Nanobody substitutions at an acidic site on a Rieske protein

A surface that mixes carboxylates with exposed hydrophobic side chains poses two problems at once. A binder has to cover the nonpolar groups, and it has to offer hydrogen bonds or countercharges to any acidic group that it strips of water along the way. The target here, a Rieske 2Fe-2S domain-containing protein from Actinomycetes, presents such a surface to a nanobody (VHH) of 123 residues.

Target sequence: MNDNGIRVAALDDIPVGEGIAIDRSVTGTADDIALLRDDDGTVWALDDTCTHDTASLSEGWVEGGCVECPRHSSMFDLKTGAVQCPPATEDTRPHRVEVHDGDVYVFPNEQP

Starting nanobody: QLQLQESGPGLVKPSETLSLTCTVSGGRVSSPFWAWGWIRQPPGKGLEWIGHIRRDGSTNYNPSLENRVTISVDTSKNQFSLKLSSVTAADTAVYYCARERRRRSSGETQIVRGQGTLVTVSS

Structure prediction before any mutation:
Amino acid sequence: MNDNGIRVAALDDIPVGEGIAIDRSVTGTADDIALLRDDDGTVWALDDTCTHDTASLSEGWVEGGCVECPRHSSMFDLKTGAVQCPPATEDTRPHRVEVHDGDVYVFPNEQP
Amino acid sequence: QLQLQESGPGLVKPSETLSLTCTVSGGRVSSPFWAWGWIRQPPGKGLEWIGHIRRDGSTNYNPSLENRVTISVDTSKNQFSLKLSSVTAADTAVYYCARERRRRSSGETQIVRGQGTLVTVSS
């Protein structure tokens, strides 16, 4: 089922409206991965570093299909990584996520 | 959504042990991403950090309190607790349970705390 999926967390590790960071050594990715849990309970994954500065998106506010960077309030679409408002001007990278039996799997660098 | 709820006696006699429990919902005390802690605020004074515990049982305590403090976790009930021994009137305070995480870039501690519960030490 999840040939290239990497189990990274239990679903219950991620409170609704918040996120956690997964070390890039676990995922084999260029950046750490922010796992972000939207207000409907769905888990999404983006590169953890805000494209505006070095802030961690996993520490941001998650609501309504977006994450808000904790430093300067740049916003990014959870599904696409698309920047939604300044000061950031560059998109971030999404990663596909699946949840199976309460475990969260990341498929690095695959579109959701 | 994460919720933290303190419970325990509001009145404790001097020399006895103060015992509080925090019930966690919308999150897990067994999570490796968080630490679970206690903070207090004596009347008219600032917040004082007491200590925290991680899922592996490791603890860090405020040095000024460490010989009287025990923090423990009960994963089956999704709770963590505080015991503070040999209390005096100076231990009267509002006690808060808290979830802690160090910010990755700054090293600051991010804290989410409960509503707080007043514990009065009085004969």

All structures and binding effects described here are inferred by computation, and none is measured. Numbering is sequential along each chain and follows no antibody scheme. Target residues are always labelled as such, and all others belong to the binder.

In the starting model, CDR1 lies against target D12 and D13, both in a helix. Its F33 rests on target A9, D13, I20 and I22, while W34 covers target P15 and I20. From CDR3, R99 forms a salt bridge with target E18, R101 reaches the strand backbone at target G19, and R103 and R104 meet target E59. Each round compares a variant with the reference, meaning the best design so far.

Round 1. The substitution is R to G at position 104 in CDR3. The arginine lies against target A21 and D32, forms salt bridges with target D32 and D48, and hydrogen bonds through its backbone to target E59. When binding is examined for this variant, the predicted result is a loss relative to the reference. The variant cannot be placed reliably on the target, but glycine removes the side chain and frees the backbone, and either could be costly.

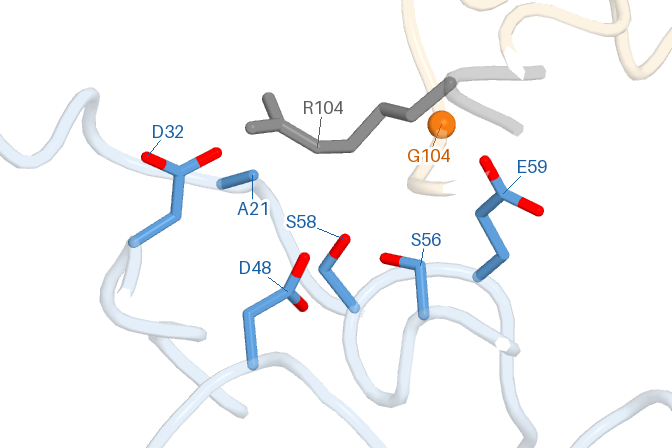
R to G at position 104 is shown near target A21, D32, D48 and E59, with the old side chain in gray, the new residue in orange and target residues in blue. Here and below, any dashes link polar atoms that lie close in one sampled model; only those that persist from model to model count as bonds in the text.

Round 2. Two substitutions come together, R to H at position 103 and R to Y at position 104. R103 leans on target E59 and pairs with its charge, while R104 bridges to target D32 and D48. Were the binder to take on both, the expected result would be a loss of binding. The new contacts are uncertain. Two rings may fit poorly where flexible cations sit, though this round cannot separate their effects.

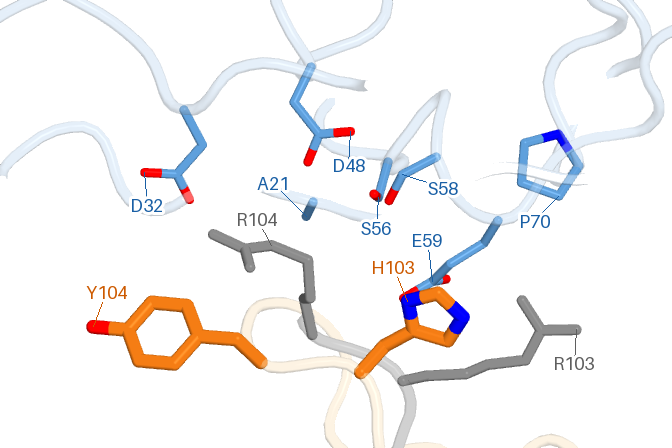
R to H at position 103 and R to Y at position 104 are overlaid on the reference pose near target D32, D48 and E59.

Round 3. The substitution is R to Y at position 101, where the CDR3 arginine hydrogen bonds to the backbone of target G19. Taken on its own, it appears in the prediction to disfavor binding. No dependable geometry emerges. A plausible reading is that a rigid phenol cannot deliver a donor to the backbone carbonyl as the long, flexible arginine does.

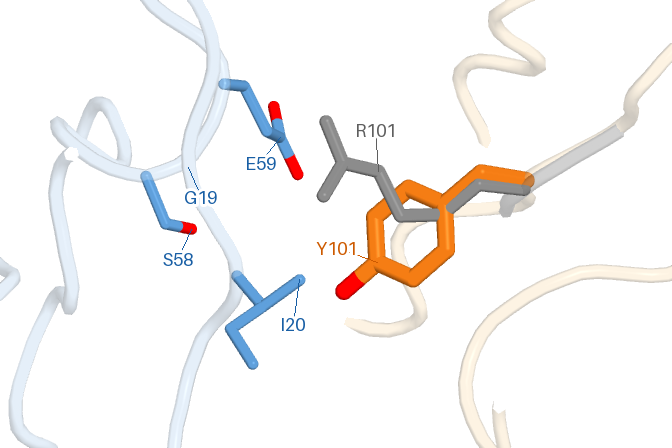
R to Y at position 101 is overlaid on the reference pose beside target G19, I20, S58 and E59.

Round 4. Next is R to E at position 104, replacing the partner of target D32 and D48. With this substitution applied, binding is predicted to be reduced, and the starting design remains the reference. The complex is not modelled with confidence, but a carboxylate near two aspartates would be expected to repel them.

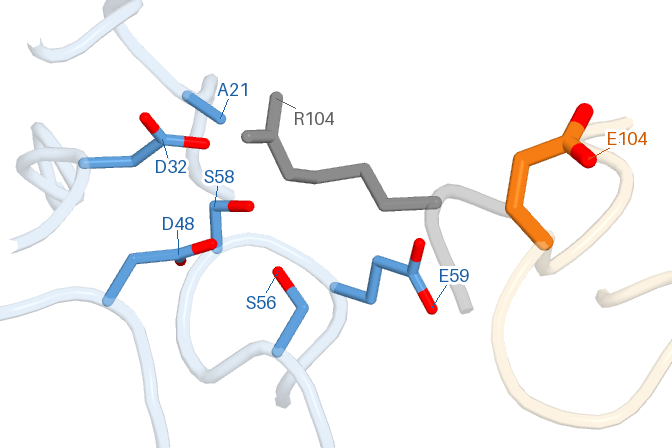
R to E at position 104 is shown with target A21, D32, D48 and E59.

Round 5. The substitution is R to S at position 103, whose arginine lies along target E59 in a salt bridge. Compared with the reference, it produces tighter predicted binding, and S103 is carried forward. The serine hydrogen bonds to target E59, and Q110 now also touches that glutamate and hydrogen bonds to it. The smaller residue may make room for Q110, letting neutral donors serve the carboxylate better than an exposed, mobile ion pair.

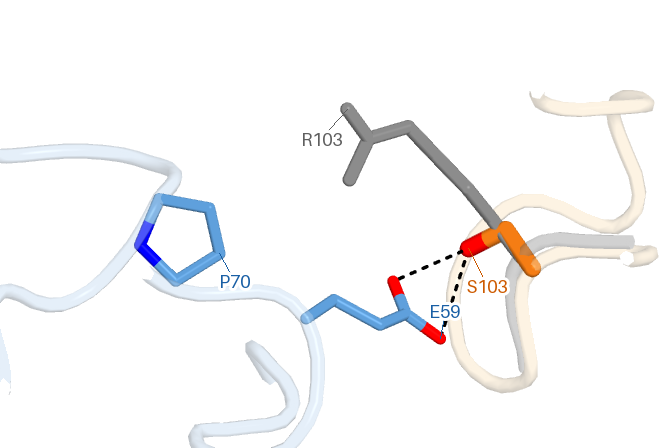
R to S at position 103 is shown with target E59 and P70.

Round 6. In CDR1, the substitution is G to T at position 26, where the glycine only grazes target P15. Binding is computed for this variant, and the result is a large loss relative to the reference. There is no trustworthy placement, and so faint an original contact does not explain the drop. The loop may need backbone angles that are easy for glycine and difficult for a branched residue.

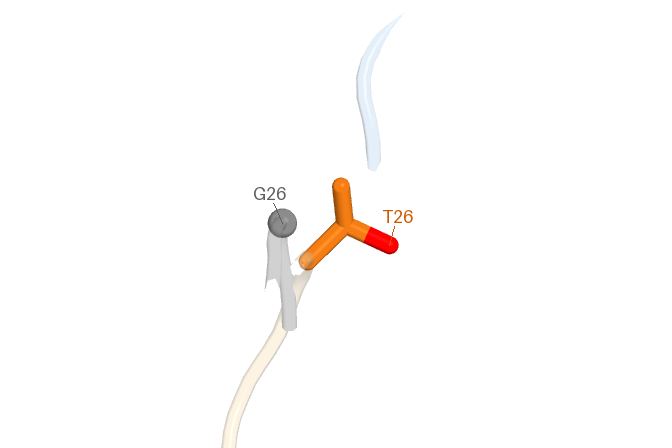
G to T at position 26 is overlaid on the reference pose, with no target residue near enough to draw.

Round 7. The substitution is R to K at position 104. In the current reference, the arginine touches target A21, pairs with target D32 and keeps its backbone hydrogen bond to target E59. Were the binder to take on lysine, the predicted result would be a severe loss of binding. Its contacts cannot be assigned. Since lysine keeps the positive charge, charge alone seems insufficient here, and side-chain shape may matter.

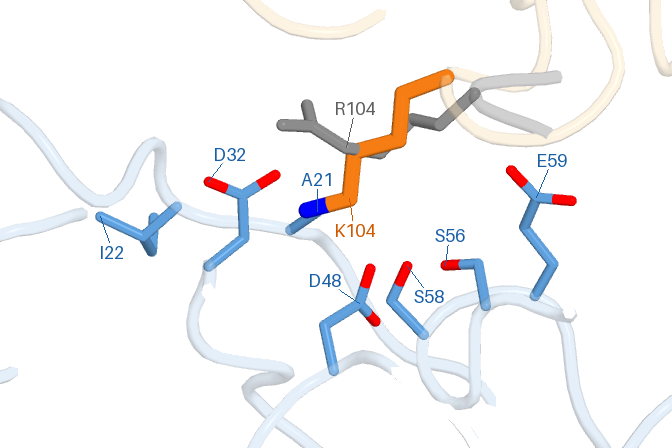
R to K at position 104 is overlaid on the reference pose near target A21, D32, D48 and E59.

Round 8. The substitution is S to N at position 31, where the CDR1 serine hydrogen bonds to target D13. By itself, it appears to disfavor modelled binding strongly. N31 bonds to the backbone of target D13, and F33 loses its packing against target A9, D13 and I22. R101 gains a salt bridge to target E18 and a hydrogen bond to the backbone of target S58. The longer amide probably unseats F33, and the added polar contacts do not seem to repay that loss.

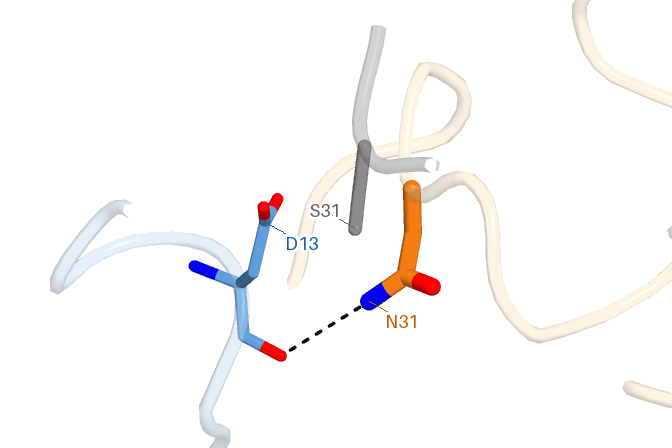
S to N at position 31 is shown with target D13.

Round 9. This round combines R to S at position 28 with R to L at position 104. R28 rests on target D12 and pairs with target D13, while R104 contacts target A21, D32 and E59. With both applied, binding is predicted to be enhanced, and both enter the reference. S28 only brushes target D12, L104 keeps the backbone hydrogen bond to target E59, and S31 gains packing against target D13. The two salt bridges thus seem dispensable in this combination. CDR1 may settle better with serine, or leucine may support the CDR3 conformation, but neither substitution can be credited alone.

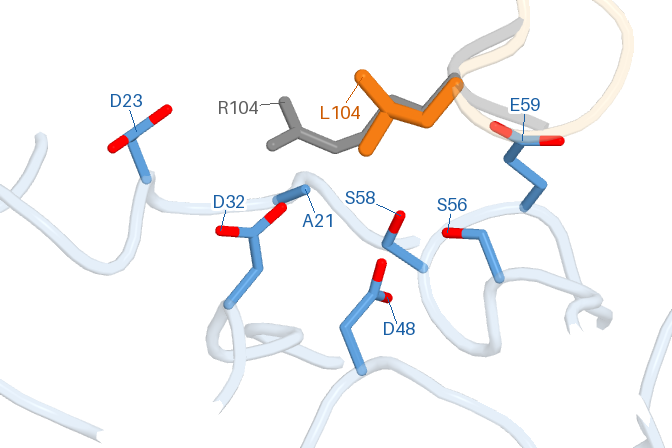
R to L at position 104 is shown with target A21, D32, D48 and E59.

Round 10. The substitution is G to L at position 27, a glycine in marginal contact with target D12. Compared with the reference, it produces roughly equivalent predicted binding, so G27 stays. L27 lies against target D13 and P15, and S28 gains a hydrogen bond from its backbone to that of target D12. However, framework residue L2 loses its contact with target P15. One leucine seems to take the place of another, with little net benefit.

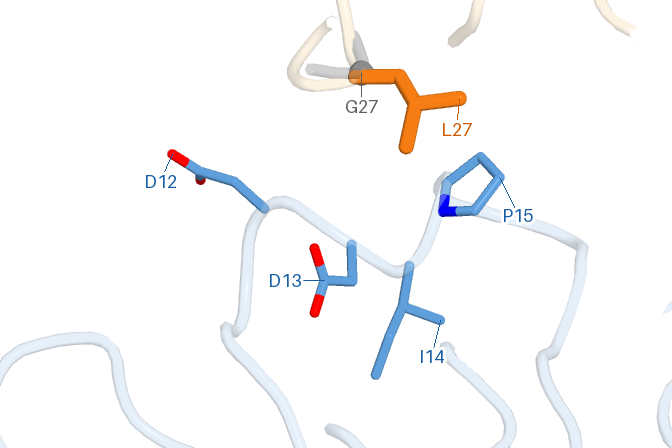
G to L at position 27 is shown with target D12, D13, I14 and P15.

Round 11. The substitution is W to F at position 34. The tryptophan covers target P15 and I20 and hydrogen bonds to the backbone of target D13. Examined for binding, the variant shows a predicted loss relative to the reference. F34 retains the packing but has no ring NH to donate. S31 also shifts its hydrogen bond to the backbone of target D13, and L2 leaves target P15. The indole probably suits this spot because it supplies a nonpolar face and a donor together.

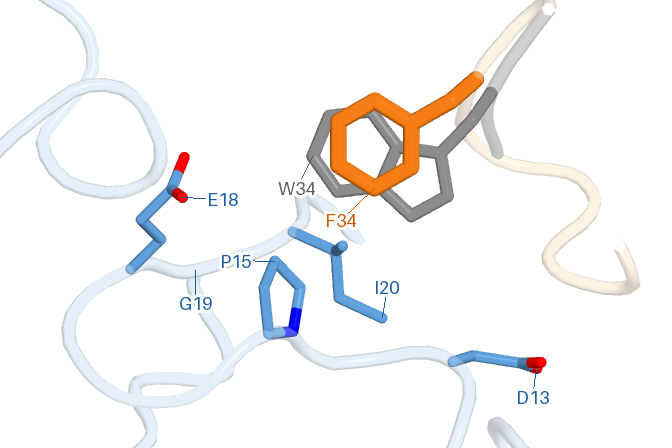
W to F at position 34 is shown with target D13, P15 and I20.

Round 12. Next comes P to H at position 32, where the proline makes only slight contact with target D13. Were the binder to adopt it, the expected result would be a large loss of binding. The model gives no reliable arrangement. Proline restricts the backbone between S31 and F33, so its role may be to hold those neighbors in position.

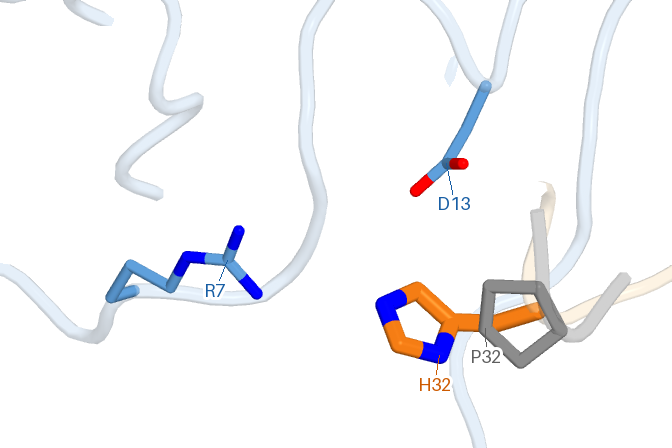
P to H at position 32 is overlaid on the reference pose near target R7 and D13.

Round 13. The substitutions are S to R at position 28 and R to Y at position 101. S28 skims target D12, and R101 hydrogen bonds to the backbone of target G19. Taken together, they appear to disfavor predicted binding strongly. The new contacts are unresolved. Tyrosine at position 101 is also unfavorable alone in round 3, which makes it a likely contributor, but the share due to R28 is unknown.

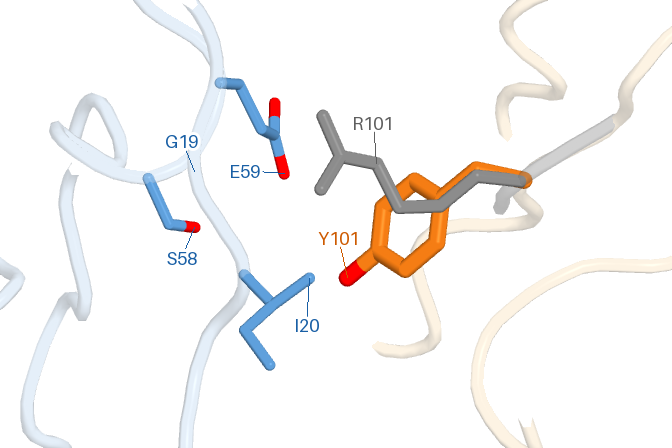
R to Y at position 101 is overlaid on the reference pose with target G19, I20, S58 and E59.

Round 14. Here S to R at position 28 accompanies P to Y at position 32. The old residues lightly touch target D12 and D13, respectively. With the pair applied, computed binding is greatly reduced. No clear binding mode is found. Losing the proline could disturb CDR1, as proposed in round 12, although the arginine may contribute too.

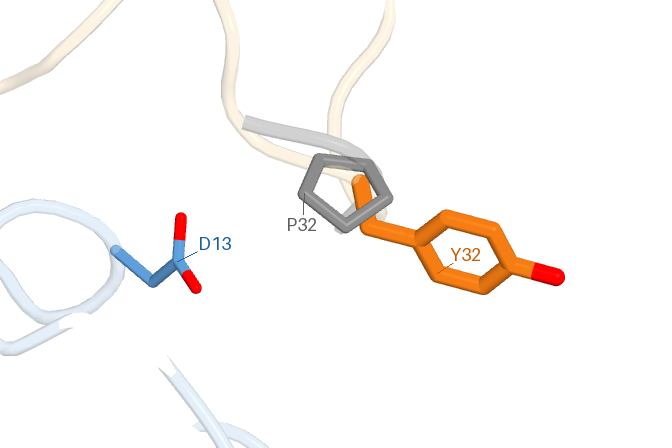
P to Y at position 32 is overlaid on the reference pose beside target D13.

Round 15. The substitution is L to Y at position 104, where leucine contacts target E59 through a backbone hydrogen bond. Compared with the reference, it produces much looser predicted binding. The variant's position on the target is uncertain. Tyrosine could in principle make the same backbone bond, so the likelier difficulty is fitting its long, rigid ring without moving the loop.

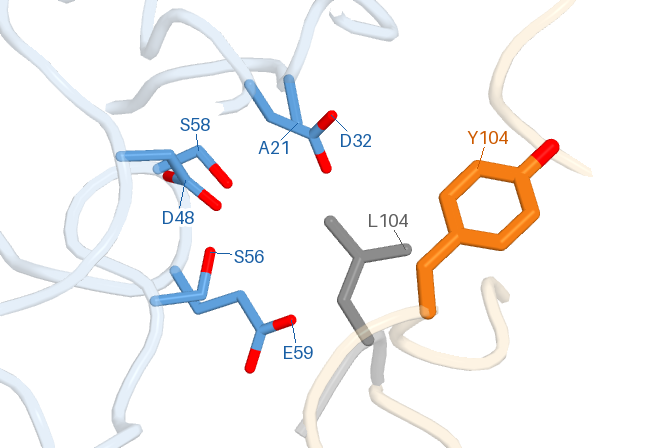
L to Y at position 104 is overlaid on the reference pose near target A21, D32, D48 and E59.

Round 16. In CDR2, the substitution is R to H at position 55, where the arginine has no persistent contact with the target. When binding is examined, the predicted result is a gain over the reference, and H55 is carried forward. The histidine makes no lasting contact either, so the contacts do not explain the gain. An indirect effect on loop conformation is possible.

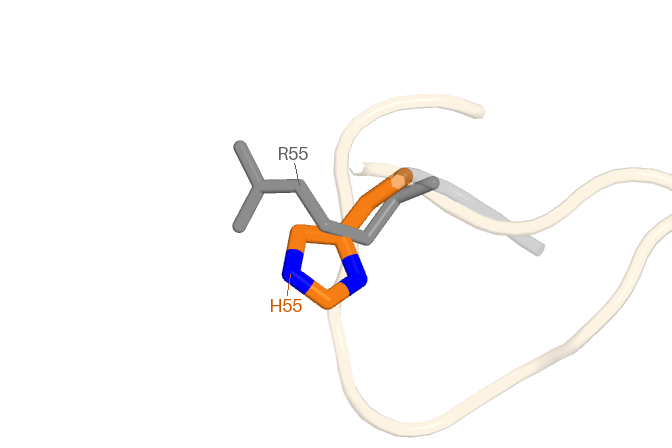
R to H at position 55 is shown, with no target residue close enough to draw.

Round 17. The substitution is P to Y at position 32, now alone, replacing the proline that grazes target D13. Were the binder to take it on, the result would be a steep loss of predicted binding. The tyrosine's contacts cannot be established. Together with round 12, this suggests that the position needs proline's constraint, lacks room for an aromatic ring, or both.

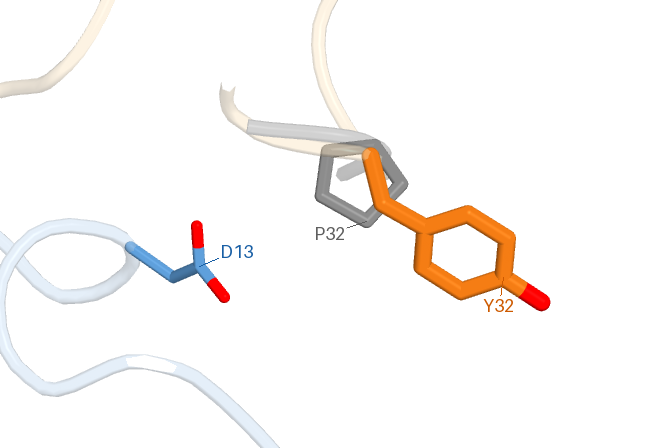
P to Y at position 32 is laid onto the reference pose next to target D13.

Round 18. The substitutions are G to N at position 26 and S to I at position 28, whose present residues just reach target P15 and D12, respectively. As a pair, they appear to disfavor computed binding strongly. The bound geometry is again in doubt. A need for glycine at position 26 would agree with round 6, but a bulky isoleucine beside the target's acidic helix could also be responsible.

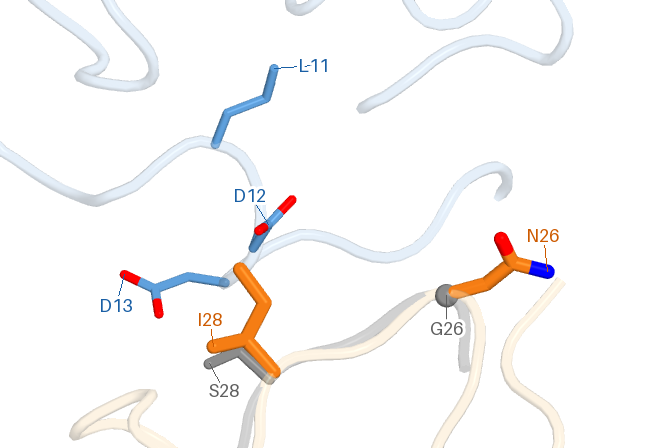
G to N at position 26 and S to I at position 28 are overlaid on the reference pose near target L11, D12 and D13.

The best-ranked design of the series is the reference set in round 16. It carries R to S at position 28, R to H at position 55, R to S at position 103 and R to L at position 104. Its predicted binding is far better than that of the start, and its interface is modelled with moderate confidence.

Final nanobody: QLQLQESGPGLVKPSETLSLTCTVSGGSVSSPFWAWGWIRQPPGKGLEWIGHIRHDGSTNYNPSLENRVTISVDTSKNQFSLKLSSVTAADTAVYYCARERRSLSSGETQIVRGQGTLVTVSS

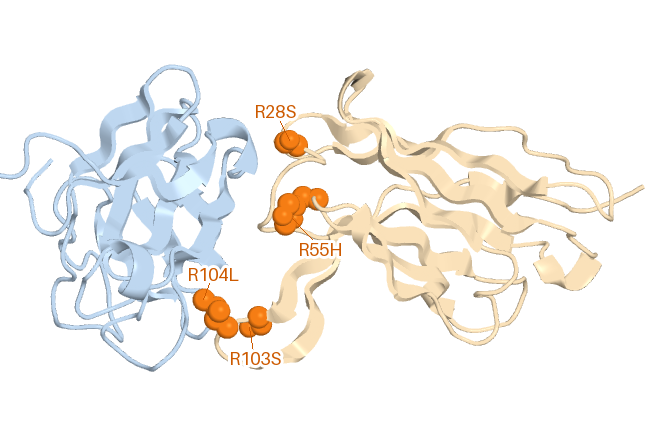
The whole final complex is shown with the target in pale blue, the binder in pale orange and the side chains that differ from the start as orange spheres.

For this target, the predictions favor an aromatic core in CDR1, with F33 over target A9, D13, I20 and I22, and a tryptophan at position 34 that covers target P15 and I20 while donating to the backbone of target D13. L2 adds packing against target P15. A small serine at position 31 serves target D13, and G26 and P32 are best retained, probably for loop shape. Asparagine at position 31, aromatic rings at position 32 and phenylalanine at position 34 are all disfavored, while leucine at position 27 brings no clear gain.

In CDR3, the favored design keeps R99 against target E18, a pairing that is not varied here, and arginine in preference to tyrosine at position 101 for the backbone of target G19. Target E59 is met by neutral hydrogen bonds from S103, Q110 and the backbone at position 104. Leucine is favored at that position in combination with S28, whereas glycine, glutamate, lysine and tyrosine are best avoided there. Although the site is acidic, the top design has four fewer arginines than the start, so the predictions favor well-placed donors and intact aromatic packing over positive charge for its own sake.